Client: One arginine stands out among the many acidic residues at this site on a betaproteobacterial STAS domain-containing protein.

The target sequence: MNDRVEVSGPATVSDASTLLAEGVAALSASNLPVAEFDLTDVTIVDSSLLAVVFGWMRAAKTSGKSIRLTHLPPSFLSLAAVYDVADLLPQH

The starting antibody Fv: VH: EVQLVESGGGLVQPGRSLRLSCTTSGFEFGIFTMSWFRQAPGKGLEWVGFIRKKRLGYTAEYAAFVKGRFTISRDDSRSIAYLQMTSLKPEDTAVYYCSRDGGFGSAPDYWGQGTLVTVSS VL: DILMTQTPLSLSVTPGQPASISCKSSQSLVDSNGYSSLYWYLQKPGQSPQLLIYEASNRASGVPERFSGSGSGTDFTLKIRRVEAEDVGVYYCMQKLQNRYTFGQGTKVEIK

Predicted complex (target, then binder):
């Protein structure tokens, strides 16, 4: 059983620090061991979202939790492949 | 500690205006949507509207009964949300609550204690 | 707007006995990603509402295990396995599908 964290709107370099803070706040409020970050409503991405996701993963680990990503935008998956980090993403 | 405190309620005549404030502390205000709800005396809860966070453009949504009369705004530098009410009617008499929205469970999770607005001649 | 109907509107329960509250919506509350947009709140006497259950079945932080939510689609249930004196108040279901929130009428739970 997972907590869903809705992620919406632009996810670019100008959003990165705010988006990181949003996810960390959601993790601290979660009482389940896995938080599911749902990216359905993310509109625009750049490579900074990779850094944000890894930041979320670090924050979750610090709290004894893990994260899972769902509904990843195709453009985000492409960026992860270009940077050769796709297998590091928590997709399941 | 997460706190939300509503203020600005009181007795006001029909047709007049009133601005409510929601002063917050204990969390990063700018990353949350802020919602307003109301509850008429002895009645159930009713959504008034919300204002989205900065990253989502500060856009607002309102319940059908409110359209045109109320405006929700926010001041992120002061961590305050506002509900500006105009053309008040007796049926607007209620305790008004603000709530932090989009947090836990992607829902209104922390609520203030409420402020009473009484619209009567 | 999505209509939310709660039954019963009032419930008097002996301490230690179970309680069950039904919430029915006028349309499916399943969002495009398969999550139920259904929430339960408790408003204790003289207090503001507090979140109990989110997304139909998940307990909010600090909510005792005696509370459980279930259901999907249009039919949802809140159960209290063994009612305690501190559980008195009015229980509301709420939906937030399509960025518009509506509540059920509320169910008042009392101890007899």
């Amino acid at each position: 059983m997972n907590d869903r964290v809705e992620v919406s709107g632009p996810a670019t370099v100008s959003d990165a620090s705010t988006l990181l803070a949003e996810g960390v706040a959601a993790l601290s409020a979660s009482n389940l061991p896995v938080a599911e970050f749902d990216l359905t409503d993310v509109t625009i991405v750049d490579s900074s979202l990779l850094a944000v996701v890894f930041g979320w993963m670090r924050a979750a680990k610090t709290s004894g939790k893990s994260i899972r990503l769902t509904h990843l935008p195709p453009s985000f998956l492409s960026l992860a492949a270009v940077y050769d980090v796709a297998d590091l993403l928590p997709q399941h | 500690e997460v706190q939300l405190v509503e203020s600005g309620g009181g007795l006001v005549q029909p047709g007049r205006s009133l601005r409510l404030s929601c002063t917050t502390s204990g969390f990063e205000f700018g990353i949350f949507t802020m919602s307003w709800f109301r509850q008429a005396p002895g009645k159930g809860l009713e959504w008034v509207g919300f204002i989205r966070k900065k990253r989502l453009g500060y856009t607002a949504e309102y319940a059908a009964f409110v359209k045109g009369r109320f405006t929700i705004s926010r001041d992120d530098s002061r961590s305050i949300a506002y509900l500006q009410m105009t053309s008040l009617k007796p049926e607007d008499t209620a305790v008004y609550y603000c709530s932090r929205d989009g947090g836990f469970g992607s829902a209104p999770d922390y609520w203030g204690q409420g402020t009473l607005v009484t619209v009567s001649s | 707007d999505i209509l939310m109907t709660q039954t019963p509107l009032s419930l008097s329960v002996t301490p230690g006995q179970p309680a069950s509250i039904s919430c029915k919506s006028s349309q499916s509350l399943v969002d495009s990603n398969g999550y139920s947009s259904l929430y339960w709140y408790l408003q204790k006497p003289g207090q503001s509402p507090q979140l109990l259950i989110y997304e139909a079945s998940n307990r909010a932080s600090g909510v005792p295990e005696r509370f459980s939510g279930s259901g999907s689609g249009t039919d949802f249930t809140l159960k209290i396995r063994r009612v305690e004196a501190e559980d008195v108040g009015v229980y509301y279901c709420m939906q937030k599908l399509q960025n518009r929130y509506t509540f059920g009428q509320g169910t008042k739970v009392e101890i007899k």

Consultant: That arginine is R4. Target residues go unprefixed, while H: and L: mark the binder's heavy and light chains, each numbered sequentially. Every structure and binding effect here is computed, not measured.

Client: Is H:L56R + H:F104E, in CDR-H2 and CDR-H3, likely to harm binding?

Consultant: The starting design has no reliable pose, so the old contacts are unknown. Yes, the pair is likely harmful. The variant's pose is just as uncertain, leaving no structural explanation.

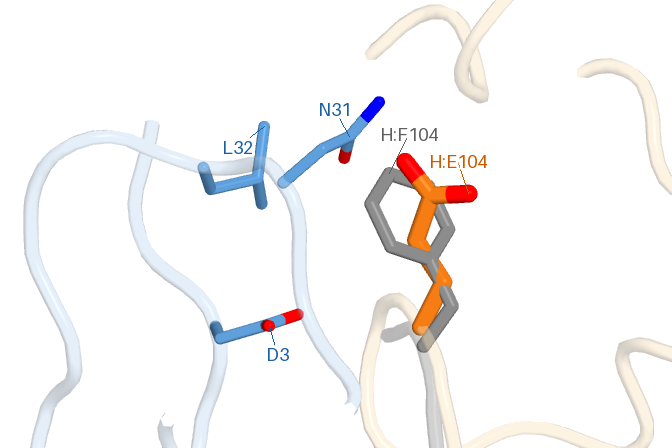
H:F104E near target D3, N31 and L32, overlaid on the variant's pose, with the old side chain gray, the new orange and the target blue. These views use one predicted model apiece and draw its polar contacts as dashes; only those that persist from model to model count as bonds in the text.

Client: Is L:K96R in CDR-L3 likely to gain or lose affinity?

Consultant: The lysine's contacts are likewise unknown. The design is predicted to gain a great deal and becomes the baseline. A definite pose emerges, with L:R96 forming a salt bridge to E6 despite the like charge of R4 nearby. Arginine's broader charged tip may reach the carboxylate more easily.

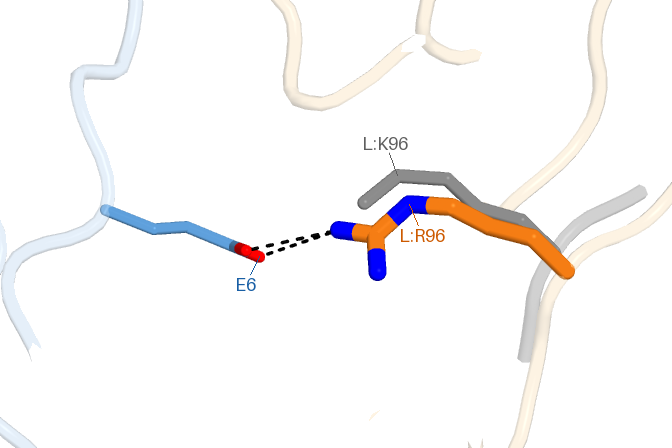
L:K96R with target E6.

Client: How would binding shift with L:R59Y + L:S61G? Both CDR-L2 residues graze N31, and the serine also brushes A29.

Consultant: It would probably not shift, so the baseline stays. The tyrosine finds no lasting contact, the glycine still grazes N31, and H:S106 loses its hydrogen bond to E6. These positions appear peripheral.

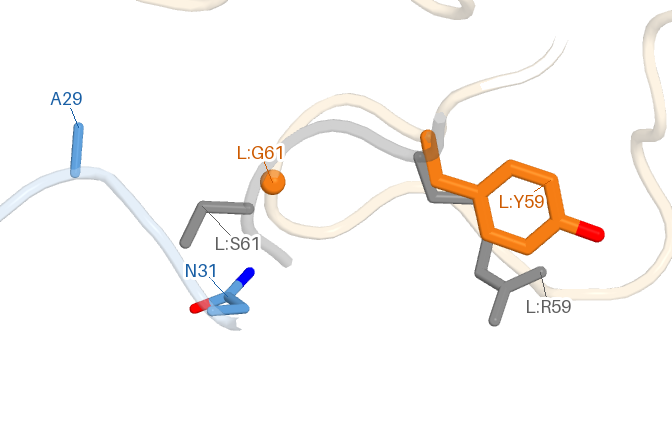
L:R59Y + L:S61G with target A29 and N31.

Client: H:I31 in CDR-H1 rests against A21 and E22 on the target's helix. Is H:I31R likely to hurt?

Consultant: Yes, it is predicted to be very harmful, and the pose becomes unreliable. Although E22 offers an opposite charge, this spot probably suits a compact hydrophobic side chain better than a long, charged one.

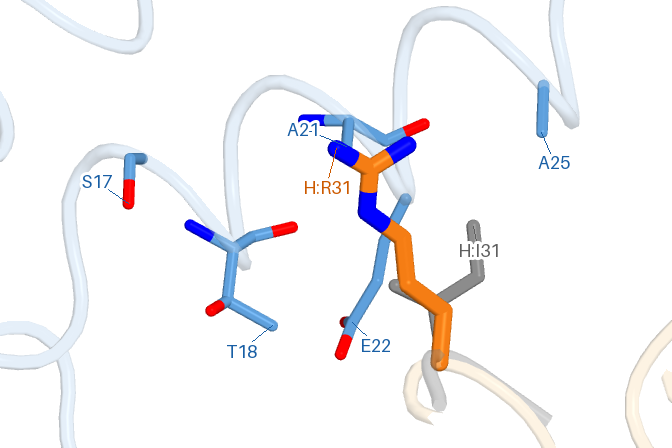
H:I31R overlaid on the baseline pose, with target T18, A21, E22 and A25.

Client: Would H:R55K + H:G105F gain or lose affinity? H:R55 in CDR-H2 hydrogen-bonds to the backbone of S8 and P10, lies against D15, T18 and L19, and forms a salt bridge with E22. H:G105 in CDR-H3 only skims R4.

Consultant: It is likely to lose heavily, and no dependable pose remains. Lysine keeps the charge but cannot reproduce arginine's spread of hydrogen bonds, while phenylalanine may crowd the strand. Either could be responsible.

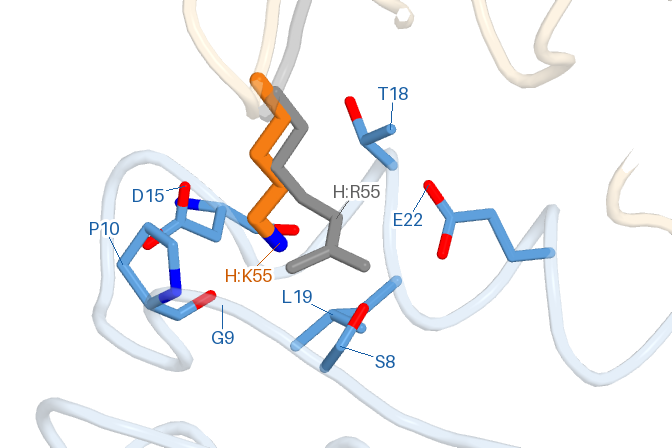
H:R55K overlaid on the baseline pose, with target S8, P10, D15, T18, L19 and E22.

Client: How would binding respond to L:R59I, replacing the arginine that grazes N31?

Consultant: It would probably stay about level, and the baseline is unchanged. Isoleucine makes no steady contact, and the H:S106 bond to E6 again disappears. Neither that bond nor this arginine looks essential.

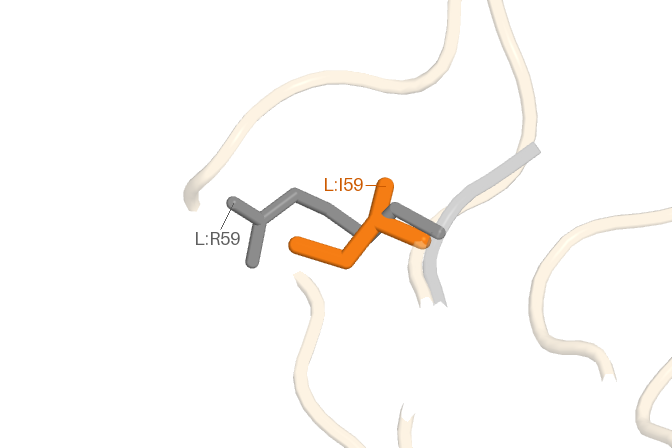
L:R59I, with no target residue close enough to be drawn.

Client: Is H:E28D + H:S106D likely to be harmful? The CDR-H1 glutamate brushes A21, and the CDR-H3 serine has that hydrogen bond to E6.

Consultant: No, likely neutral, and it is not carried forward. H:D28 still brushes A21. H:D106 sits against E6 and bonds to its backbone, perhaps offsetting the repulsion between their negative charges.

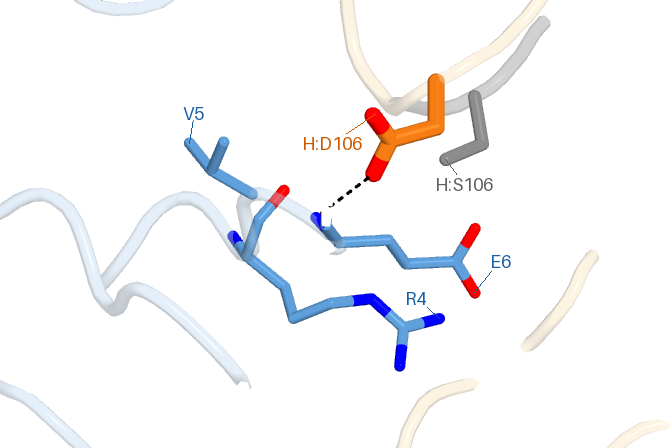
H:S106D with target R4, V5 and E6.

Client: Does H:R55K + H:F104Y stand to gain or lose? Besides the arginine's network around E22, it alters a phenylalanine nestled against D3, V5, A26, A29 and S30.

Consultant: It is expected to lose much of its affinity, with no trustworthy pose. Lysine is again a suspect, but tyrosine's hydroxyl could also fit poorly between strand and helix.

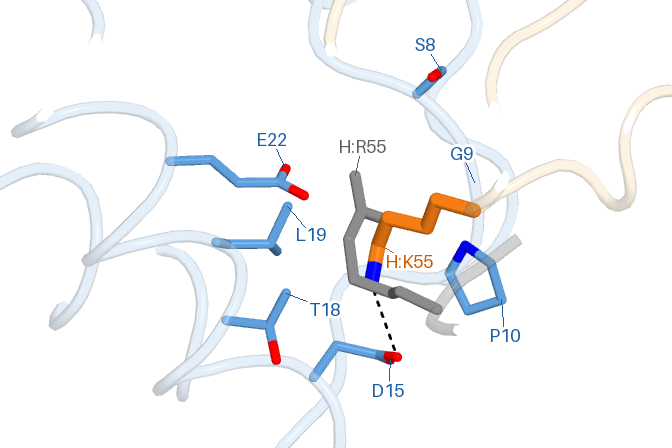
H:R55K with target S8, P10, D15, T18, L19 and E22.

Client: What would H:S106G + L:Y35L do to binding? The serine bonds to E6, while the CDR-L1 tyrosine leans on R4 and hydrogen-bonds to E36.

Consultant: It would likely weaken sharply, and the pose is no longer clear. Leucine lacks both the flat ring and the hydroxyl. Since the serine's bond seems dispensable, I suspect the tyrosine's loss, though glycine could also loosen CDR-H3.

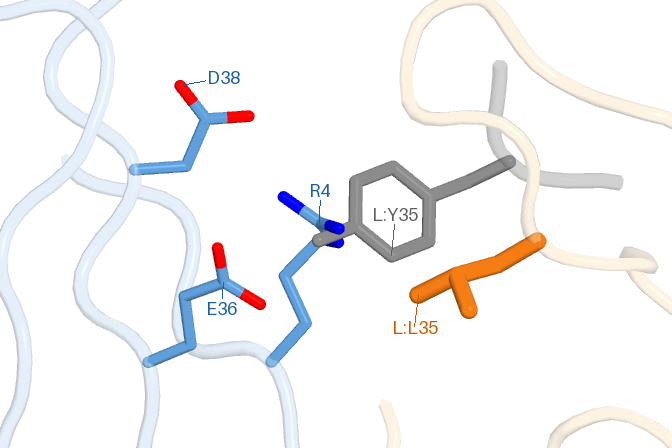
L:Y35L with target R4, E36 and D38.

Client: Is H:I31N + H:R55V likely to harm binding? It changes the isoleucine on A21 and E22 and the arginine spanning S8 to E22.

Consultant: Yes, probably severely, leaving no credible pose. Asparagine makes a hydrophobic contact polar, and valine has neither arginine's reach nor its charge. Their shares cannot be separated.

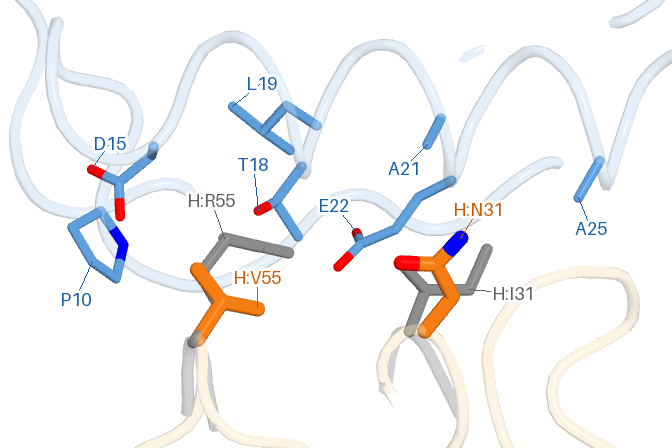
H:I31N + H:R55V overlaid on the baseline pose, with target P10, D15, T18, L19, A21 and E22.

Client: Would H:R55T alone, at that same link between loop backbone and helix, gain or lose affinity?

Consultant: A large loss is predicted, again without a settled pose. This isolates the position. Threonine is presumably too short to bridge the two, and as every design replacing H:R55 fares badly, its long, charged, bond-donating side chain looks like an anchor.

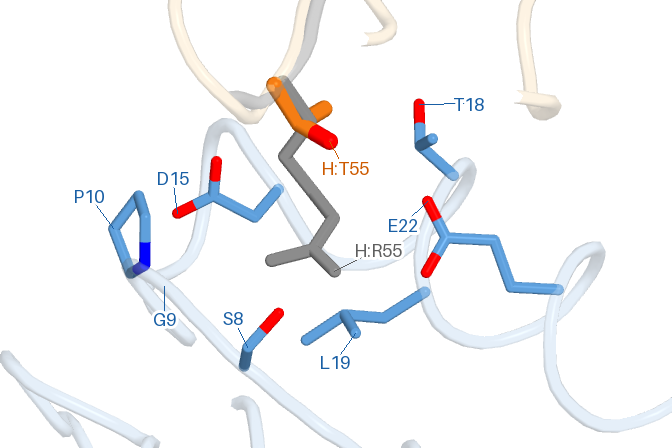
H:R55T overlaid on the baseline pose, with target S8, P10, D15, T18, L19 and E22.

Client: How would binding move with H:F104L, where the ring touches D3, V5, A26, A29 and S30?

Consultant: It would probably strengthen greatly, making this the baseline, with L:K96R retained. Leucine keeps D3, A29 and S30 but gives up V5 and A26, so the contacts alone do not explain it. A smaller hydrophobic group may let the loop seat more comfortably.

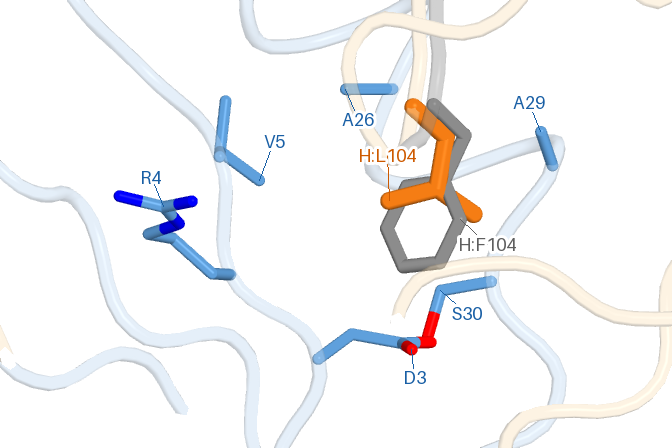
H:F104L with target D3, V5, A26, A29 and S30.

Client: Is H:G30S + H:L104F likely to be damaging? The CDR-H1 glycine has no stable contact, and the leucine touches D3, A29 and S30.

Consultant: Yes, likely very damaging. The serine stays clear of the target and the ring reaches only A29. H:S106 now packs against E6 and L:R59 gains a backbone hydrogen bond with N31, apparently without compensating. That fits a preference for leucine, though the serine may contribute.

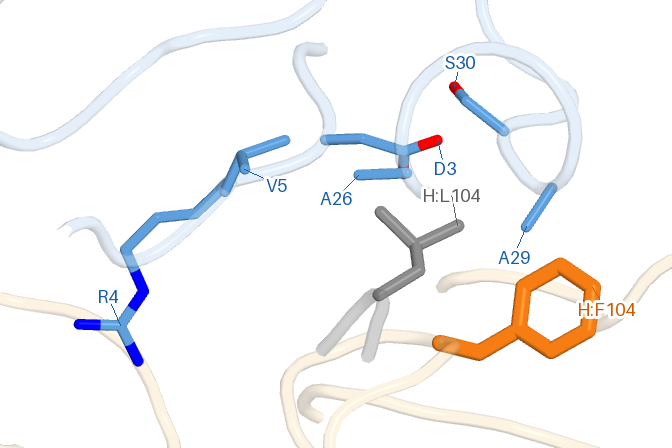
H:L104F with target D3, V5, A26, A29 and S30.

Client: Is H:I31E + L:Y35W likely to gain or lose? The isoleucine covers A21 and E22, and the tyrosine engages R4 and E36.

Consultant: It is likely to lose badly, and the pose turns uncertain. Glutamate would put a like charge beside E22, while tryptophan is bulkier and lacks the hydroxyl that meets E36. Either or both may be at fault.

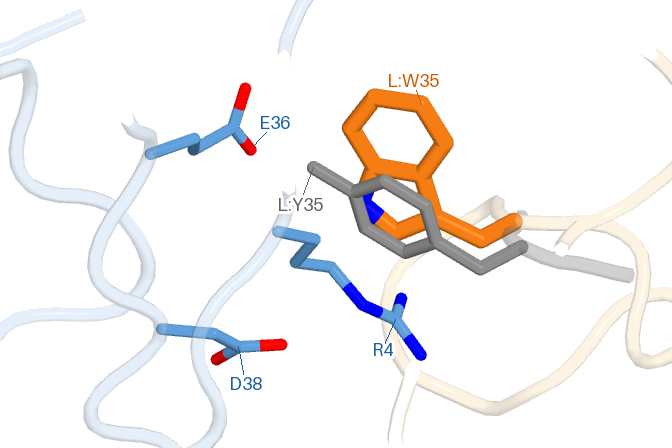
L:Y35W with target R4, E36 and D38.

Client: How would binding shift with H:G103Q + L:Y101F, in CDR-H3 and CDR-L3? Neither old residue makes steady contact.

Consultant: It would probably strengthen, and both substitutions enter the baseline. H:Q103 lies along E22, A25 and A26, while L:F101 stays off the target. H:G105 gains a backbone-to-backbone hydrogen bond with R4, and L:R96 leaves both R4 and E6. Glutamine may be filling a gap, but this pair alone cannot establish that.

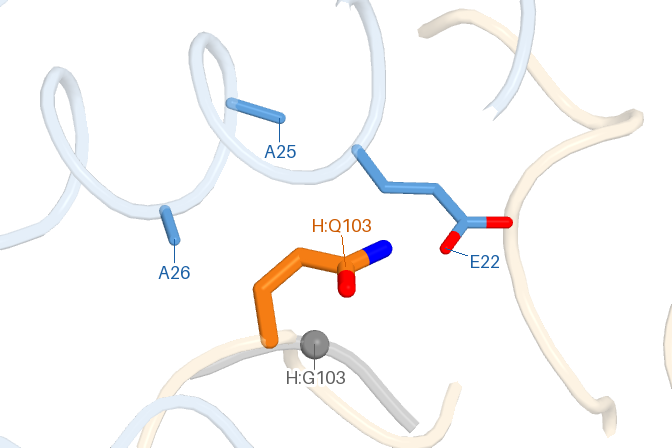
H:G103Q with target E22, A25 and A26.

Client: Is H:Q103G, removing the side chain on E22, A25 and A26, likely to be harmful?

Consultant: Yes, it is predicted to be very harmful. Glycine holds no contact, and H:L104 loses the touch on A26 that it has in the baseline. With L:F101 still present, this points to glutamine as the source of the predicted gain, perhaps partly by positioning its neighbor.

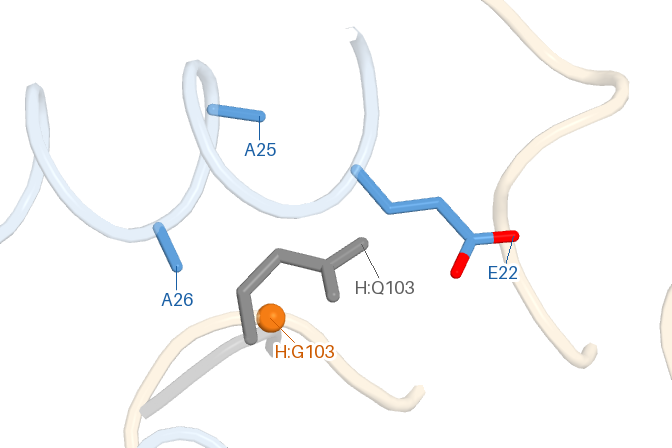
H:Q103G with target E22, A25 and A26.

Client: Which design comes out best overall?

Consultant: It carries H:G103Q + H:F104L + L:K96R + L:Y101F, has a confidently modelled interface, and is predicted to bind far better than the start.

Its sequence: VH: EVQLVESGGGLVQPGRSLRLSCTTSGFEFGIFTMSWFRQAPGKGLEWVGFIRKKRLGYTAEYAAFVKGRFTISRDDSRSIAYLQMTSLKPEDTAVYYCSRDGQLGSAPDYWGQGTLVTVSS VL: DILMTQTPLSLSVTPGQPASISCKSSQSLVDSNGYSSLYWYLQKPGQSPQLLIYEASNRASGVPERFSGSGSGTDFTLKIRRVEAEDVGVYYCMQRLQNRFTFGQGTKVEIK

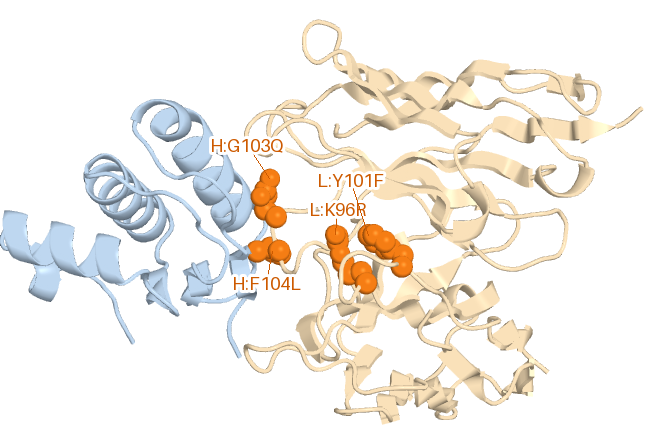
The final complex, with the target pale blue, the binder pale orange and the side chains that differ from the start as orange spheres.

Client: What does this target want from a binder?

Consultant: Along the helix, the predictions favor arginine at H:55, tying E22 to the backbone of S8 and P10, and hydrophobic isoleucine at H:31 over A21. They also favor glutamine over glycine at H:103, and leucine over phenylalanine at H:104. H:K53 adds another salt bridge to E22, though no substitution probes it.

On the strand side, they favor keeping tyrosine at L:35 for R4 and E36, and glycine at H:105, although both are changed only in pairs. L:D31 and L:E55 form salt bridges with R4, L:Y54 bonds to D3, and L:N33 bonds to D38, T40 and H71, all untested. Arginine is preferred to lysine at L:96, even though its salt bridge does not persist.

H:28, L:59 and L:61 look tolerant. The predictions argue against replacing H:R55, putting charge at H:31, restoring a ring at H:104 or removing the side chain at H:103.